A histidine in one of the target's loops lies where the binder's second helix and C-terminal tail come together. The target is a lipid/polyisoprenoid-binding YceI-like domain-containing protein from Shewanella, possibly a single domain of it, and the binder is a 64-residue minibinder.

Target sequence: MSSRYKTLSTALLVSFLSLFVPSTATAHLMVAQHGTLNIVNNDVFMVLSLPLSAFEGLDTNLDGEVSMIEFNHQRAGIIQTIRQQISLMDQDGKRELQGLIMSPQLYDGHHGSEGLPQLTVMGKFTLQGIKGTLDFHLGLYGSSPEEQQMQITVTSGTKKQQVELTALSPKMSILL

Starting design: MSSDDEEFIRVLKKLAGKSKKGAKLFKFLSSAQNVVVVNDPDVDLEELLERIVDNIIDFLVVAE

Predicted complex (target, then binder):
Amino acid sequence: MSSRYKTLSTALLVSFLSLFVPSTATAHLMVAQHGTLNIVNNDVFMVLSLPLSAFEGLDTNLDGEVSMIEFNHQRAGIIQTIRQQISLMDQDGKRELQGLIMSPQLYDGHHGSEGLPQLTVMGKFTLQGIKGTLDFHLGLYGSSPEEQQMQITVTSGTKKQQVELTALSPKMSILL
Amino acid sequence: MSSDDEEFIRVLKKLAGKSKKGAKLFKFLSSAQNVVVVNDPDVDLEELLERIVDNIIDFLVVAE
Repeated sequence: MSSRYKTLSTALLVSFLSLFVPSTATAHLMVAQHGTLNIVNNDVFMVLSLPLSAFEGLDTNLDGEVSMIEFNHQRAGIIQTIRQQISLMDQDGKRELQGLIMSPQLYDGHHGSEGLPQLTVMGKFTLQGIKGTLDFHLGLYGSSPEEQQMQITVTSGTKKQQVELTALSPKMSILL
Repeated sequence: MSSDDEEFIRVLKKLAGKSKKGAKLFKFLSSAQNVVVVNDPDVDLEELLERIVDNIIDFLVVAE
């Protein structure tokens, strides 16, 4: 018997509408304000959980939620902002973000940092060479105090390091 | 649904069948109300998603 169903009988909270199930119990979320850069040969694979509040023109609902209709309306602008504000530079210049995938994460407050809507951004950079230093820049920070920093974990083989980026110090160097 | 979206879903399902990590990524992305995939023919989508799942797994939480 599933622990989710007290009962049908009790309609109340009724919530017993199948409401139940789908929207609250199965959501998976990425930890807010975290990201990874994974270096494999000439590729850097990126995953970031960015604050939606960093994107102008979003968040027009009464309760602070971003409408998916609005997200889709702003899609091209969001993509442009991501490409402008997230960069990886190698010795030959800026590498283009490839394979961009975006997934909004809207969570209604059951989480510790309630009301911090996030956008998961995924993709990769292809490096021109394997020498020297990479410079990673992240310019997307949100409107609340919790959204003024990003924890970035960089991995290469068995090596792992974590760096904090902030709106005042938004760049990090990675030695290849 | 575009053909790029169909390939994205197909690859996610393939990864979900390969491992528990892939199944978690599938649940993460399929629980989102809207996922935007920008088509990039120079990117091996399966490799991208495999690398992403390995890098994100420790940062996924279940709502509740």

All structures and effects described here are computed by a predictive model rather than measured, and real binding may differ.

The starting design pairs its strand with the backbone of target Leu100 and Met102, while its tail runs along target Ala27 to Val31, past that histidine, His28. Each variant is built on the working design, the best so far, and compared with it. Replacements are always in the binder.

Leu49Met and Arg51Met both alter the third helix, where Leu49 grazes target Ile101 and Arg51 rests on target Val40 and Phe45. This variant is expected to be a weaker binder. The methionines keep the same partners, but the pose shifts and binder Phe59 loses its backbone hydrogen bond to target Val31. Either replacement could be responsible.

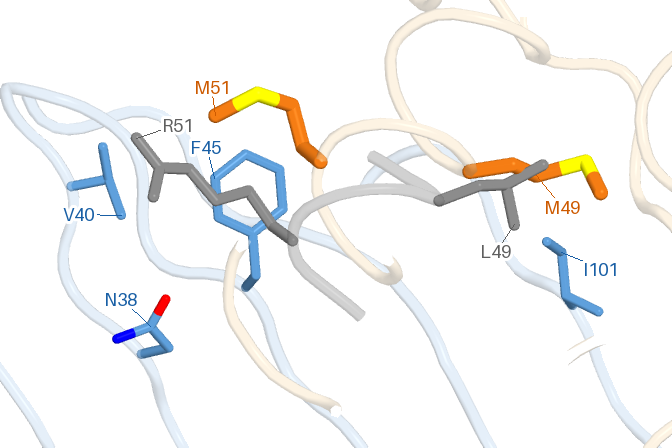
Arg51Met and Leu49Met near target Val40, Phe45 and Ile101, with old side chains in gray, new ones in orange and target residues in blue. Dashes in these pictures mark polar contacts in a single prediction; only those that persist from model to model count as bonds in the text.

Ala32Val and Asp40Glu change two loop residues. Ala32 brushes target Ser103 and Pro104, while Asp40 lies against target Gln98 and hydrogen-bonds to the backbone of Gly99. Predicted binding is reduced. The longer Glu40 forms a salt bridge with target Arg83 but gives up the hydrogen bond, possibly a poor trade. Val32 remains peripheral, though its share in the result is unknown.

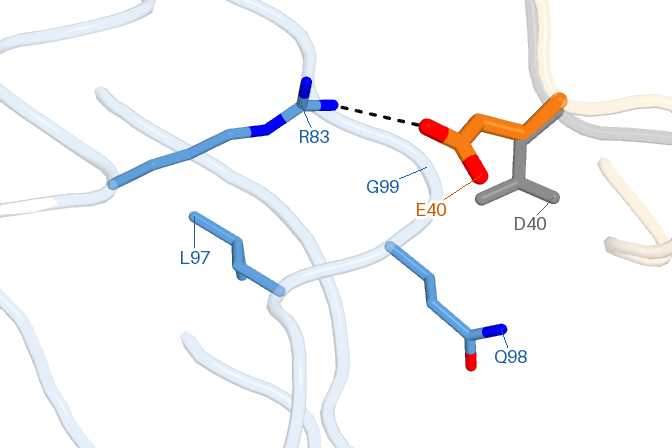
Asp40Glu with target Arg83, Gln98 and Gly99.

Glu64Phe replaces the terminal residue, which only skims target Thr24. Predicted binding is unchanged. The ring finds no lasting partner, and although the pose moves and sheds some packing, the tip of the tail seems to matter little.

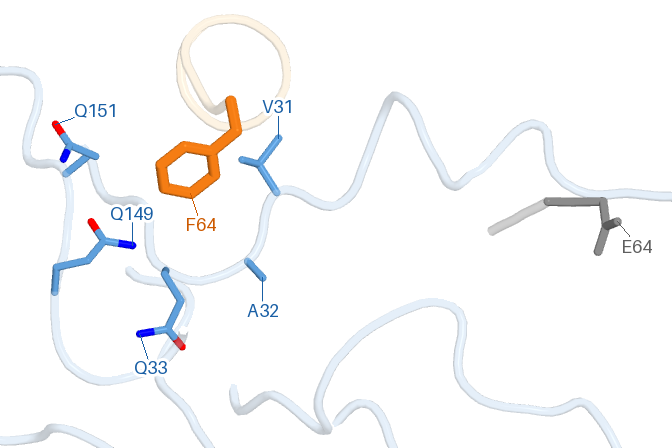
Glu64Phe near target Val31, Ala32 and Gln33, with the old binder overlaid on the new pose.

Val38Ile and Val62Ile each add a carbon. Val38 contacts target Ile79 and pairs with Leu100, and Val62 leans on target His28. The variant is expected to bind about as well as the working design. Both isoleucines keep these contacts, suggesting room for extra bulk but no reward for it.

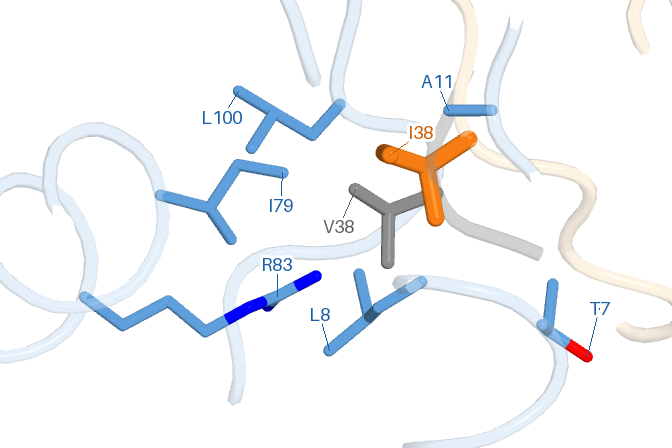
Val38Ile with target Ile79, Arg83 and Leu100.

Another variant combines Val38Ile with Phe59Gly. Phe59 covers target Val31, His34 and Thr36 and makes a backbone hydrogen bond to Val31. Predicted binding holds level. Gly59 loses all of this and merely grazes target His28, while Ile38 stays paired with Leu100. New packing, such as binder Ile57 on target Val31, may compensate.

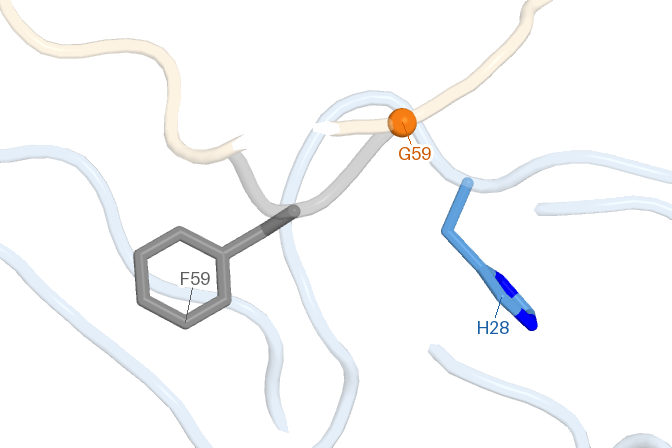
Phe59Gly near target His28, with the old binder overlaid on the new pose.

Phe59Ser, on its own, takes the same ring away from target Val31, His34 and Thr36. Again there is no real change in predicted binding. Ser59 hardly reaches target Thr36, the pose shifts, and the tail loses backbone bonds to target Ala27 and Leu29. Neither the ring nor this exact tail pairing appears essential.

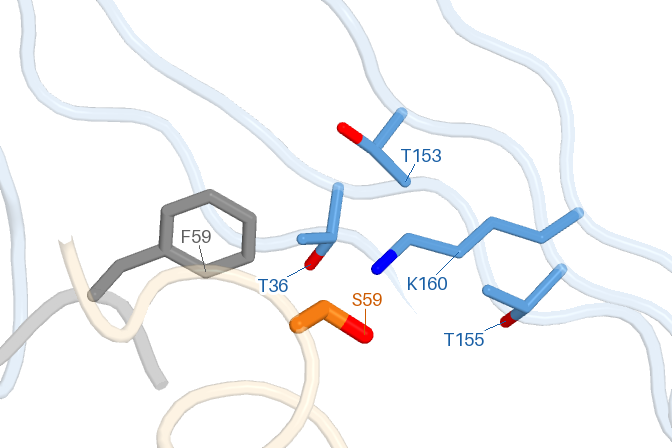
Phe59Ser near target Thr36, Thr153 and Thr155, with the old binder overlaid on the new pose.

Glu47Gln neutralizes a residue that touches target Phe45 and sits near the like-charged target Asp43. Predicted binding stays the same. Gln47 still meets Phe45, so the repulsion it removes is probably mild.

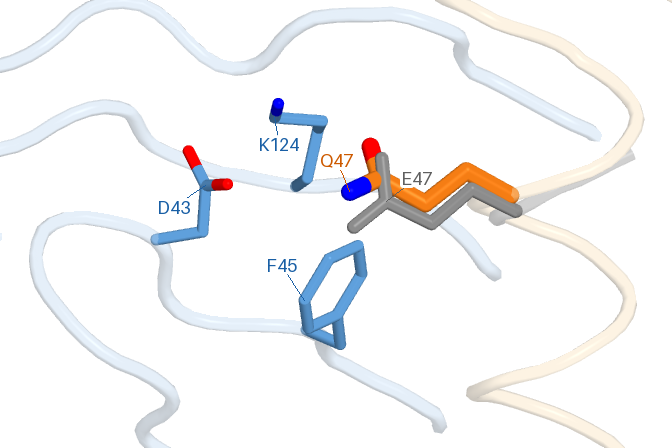
Glu47Gln with target Asp43, Phe45 and Lys124.

Gln33Val and Ala63Ile make two loop positions more hydrophobic. Gln33 lies on target Met68, and Ala63 makes a backbone bond to target Ala27. The pair leaves predicted binding unchanged. Both contacts survive, and Ile63 adds packing against target Leu29 and His111, perhaps too near the edge of the interface to count.

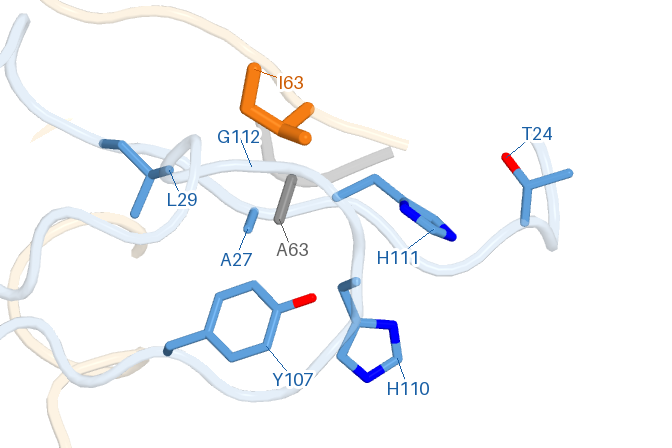
Ala63Ile with target Ala27, Leu29 and His111.

Ser31Glu and Leu49Thr alter residues in only glancing contact, Ser31 with target Ala27 and His28, and Leu49 with target Ile101. Predicted binding is weaker. Neither new side chain has a steady partner, and the third helix loses packing on target Phe45 and Val47. Leu49 may help position that helix, since both variants that replace it fare worse, but neither changes it alone.

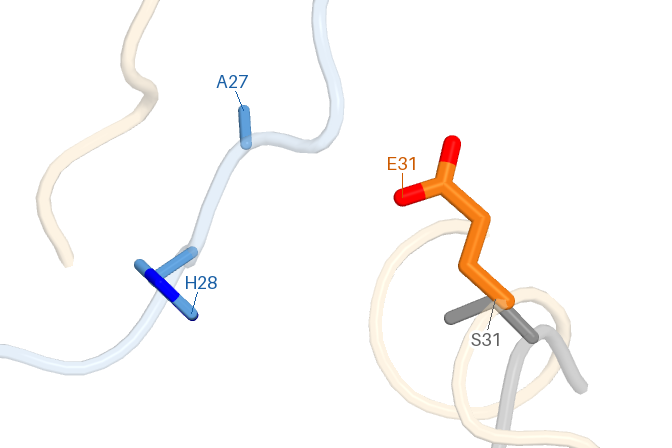
Ser31Glu near target Ala27 and His28.

Phe8Tyr and Phe59Gln affect the ring on target Ile101 and the ring over target Val31, His34 and Thr36. The result is expected to be a weaker binder. Tyr8 still meets Ile101, whereas Gln59 only brushes target Thr36, Thr153 and Thr155. Because losing Phe59 is tolerated in other variants, the cost may come from the new hydroxyl in a nonpolar setting, or from glutamine in particular.

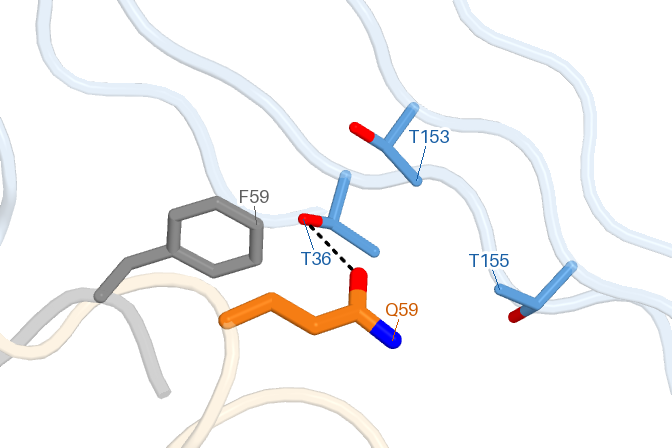
Phe59Gln near target Thr36, Thr153 and Thr155, with the old binder overlaid on the new pose.

Arg51Lys keeps the positive charge beside target Val40 and Phe45. Predicted binding is unaffected. Lys51 touches only Phe45, which suggests that the guanidinium group and the Val40 contact contribute little.

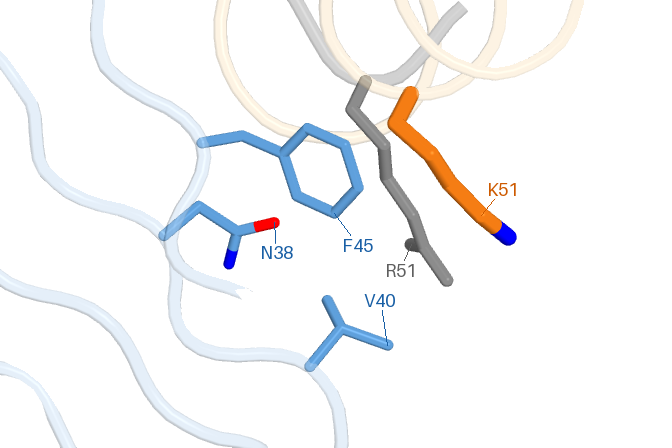
Arg51Lys with target Asn38, Val40 and Phe45.

Phe28Gln removes a second-helix ring that contacts target His28, Leu29, Met30, Gln105 and Thr120. Predicted binding is about the same. Gln28 retains only Leu29, which binder Ile56 now also reaches. The contacts do not explain why so much packing can be spared.

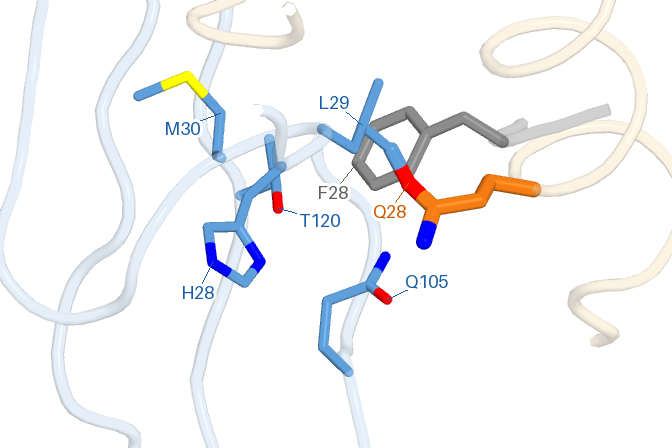
Phe28Gln with target His28, Leu29, Met30, Gln105 and Thr120.

Val36Thr and Arg51Gly come together. Val36 pairs with the backbone of target Met102 and nestles against Phe71 and Arg75, while Arg51 rests on target Val40 and Phe45. Predicted binding is improved, and this becomes the working design. Thr36 loses Phe71 but keeps the pairing and adds a hydrogen bond to Arg75, and the Gly51 backbone bonds to target Asn38. Threonine plausibly suits this spot because it has valine's strand-favoring shape plus a hydroxyl for the arginine. Glycine may let the helix approach more closely, and the credit cannot be divided.

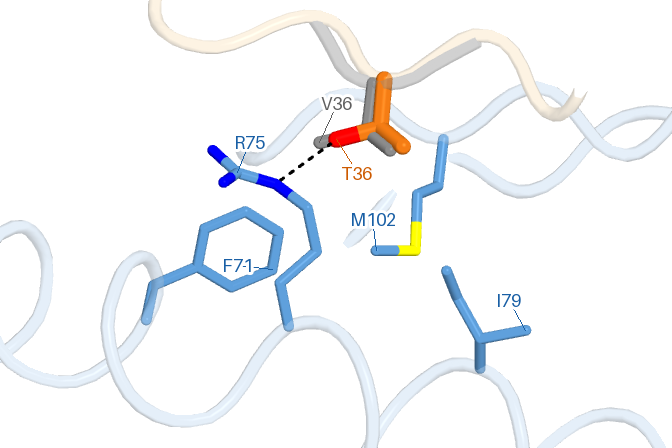
Val36Thr with target Phe71, Arg75, Ile79 and Met102.

Ala63Arg lengthens a residue that now touches target Leu29 as well as bonding to the Ala27 backbone. Predicted binding matches that of the working design. Arg63 keeps both contacts and adds a salt bridge with target Glu114, which may be worth little on a flexible tail competing with water.

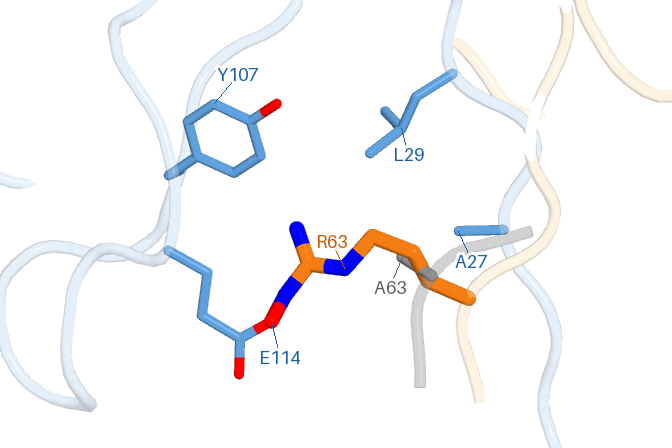
Ala63Arg with target Ala27, Leu29 and Glu114, with the old binder overlaid on the new pose.

Phe59His changes the ring that, in this working design, covers target Met30, Val31, His34 and Thr36 and keeps its backbone bond to Val31. The variant is expected to be a stronger binder and is carried forward. His59 itself only grazes target Val31 and Lys160. The pose shifts, however, bringing binder Leu25 onto target Leu29 and binder Phe28 onto target Ala27 and Ser103. The gain may come from this reseating. Glycine, serine and glutamine bring no gain here, but they appear only without Thr36 and Gly51.

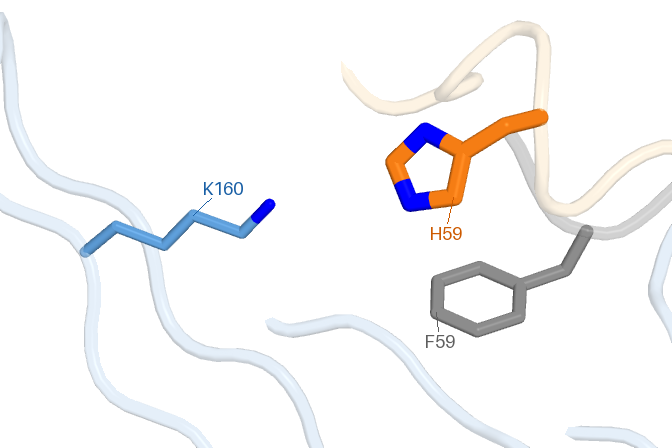
Phe59His near target Lys160, with the old binder overlaid on the new pose.

Phe28Gly and Val61Leu both change neighbors of target Leu29. Val61 rests on it, and Phe28 also spans target Ala27, His28, Ser103, Gln105 and Thr120. Predicted binding is reduced. Both new residues make only faint contact, and binder Phe8 leaves target Ile101. Since glutamine at position 28 is tolerated in the starting design, the cause could be glycine loosening the helix, a greater reliance on the ring in this pose, or Leu61.

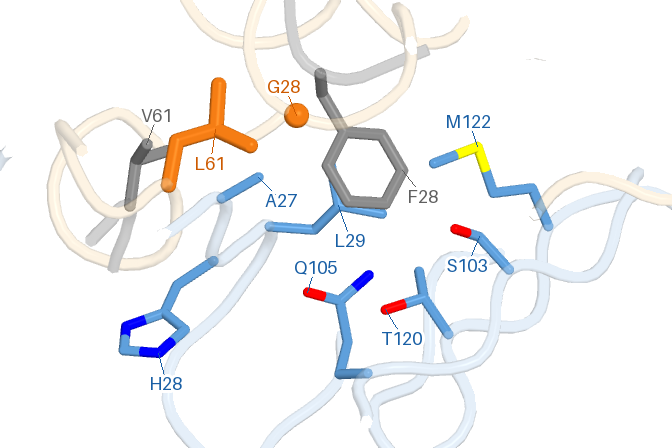
Phe28Gly and Val61Leu with target His28, Leu29, Ser103 and Gln105.

The best design overall carries Val36Thr, Arg51Gly and Phe59His. Its predicted binding is stronger than that of the start, and its interface is modelled with confidence.

Final design: MSSDDEEFIRVLKKLAGKSKKGAKLFKFLSSAQNVTVVNDPDVDLEELLEGIVDNIIDHLVVAE

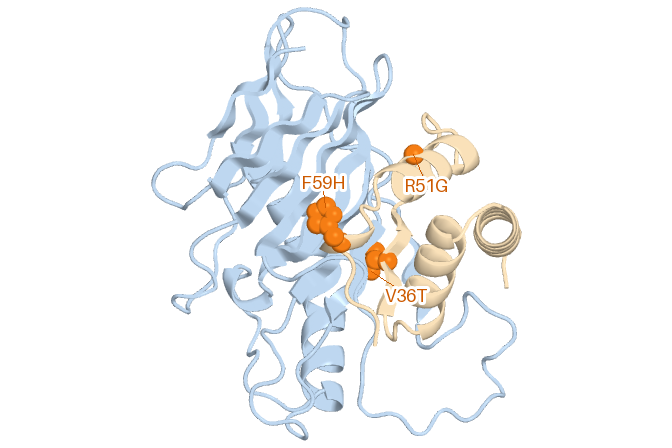
The whole final complex, with the target in pale blue, the binder in pale orange and the side chains that differ from the start as orange spheres.

The predictions favor a binder built around its strand, which in the final model pairs with target Leu100 and Met102 on one side and Arg4, Lys6 and Leu8 on the other. Binder position 38 accepts valine or isoleucine, and position 36 suits a threonine that can reach target Arg75. Binder Asn34 hydrogen-bonds to target Asn72 and Arg75, and the short Asp40 to the Gly99 backbone. Around this core, binder Phe8 covers target Leu8 and Ile101, Leu48 meets target Gly123, Ile52 meets target Met122, and Leu25, Phe28, Ile56 and Val61 gather on target Leu29. Glycine at binder position 51, together with Thr36, and then histidine at 59 complete the favored set.

The predictions give no reward for the added tail packing or the new salt bridges. They argue for caution with replacing binder Leu49, lengthening Asp40, adding a hydroxyl to Phe8 or cutting Phe28 back to glycine, although each of these is seen only alongside a second replacement.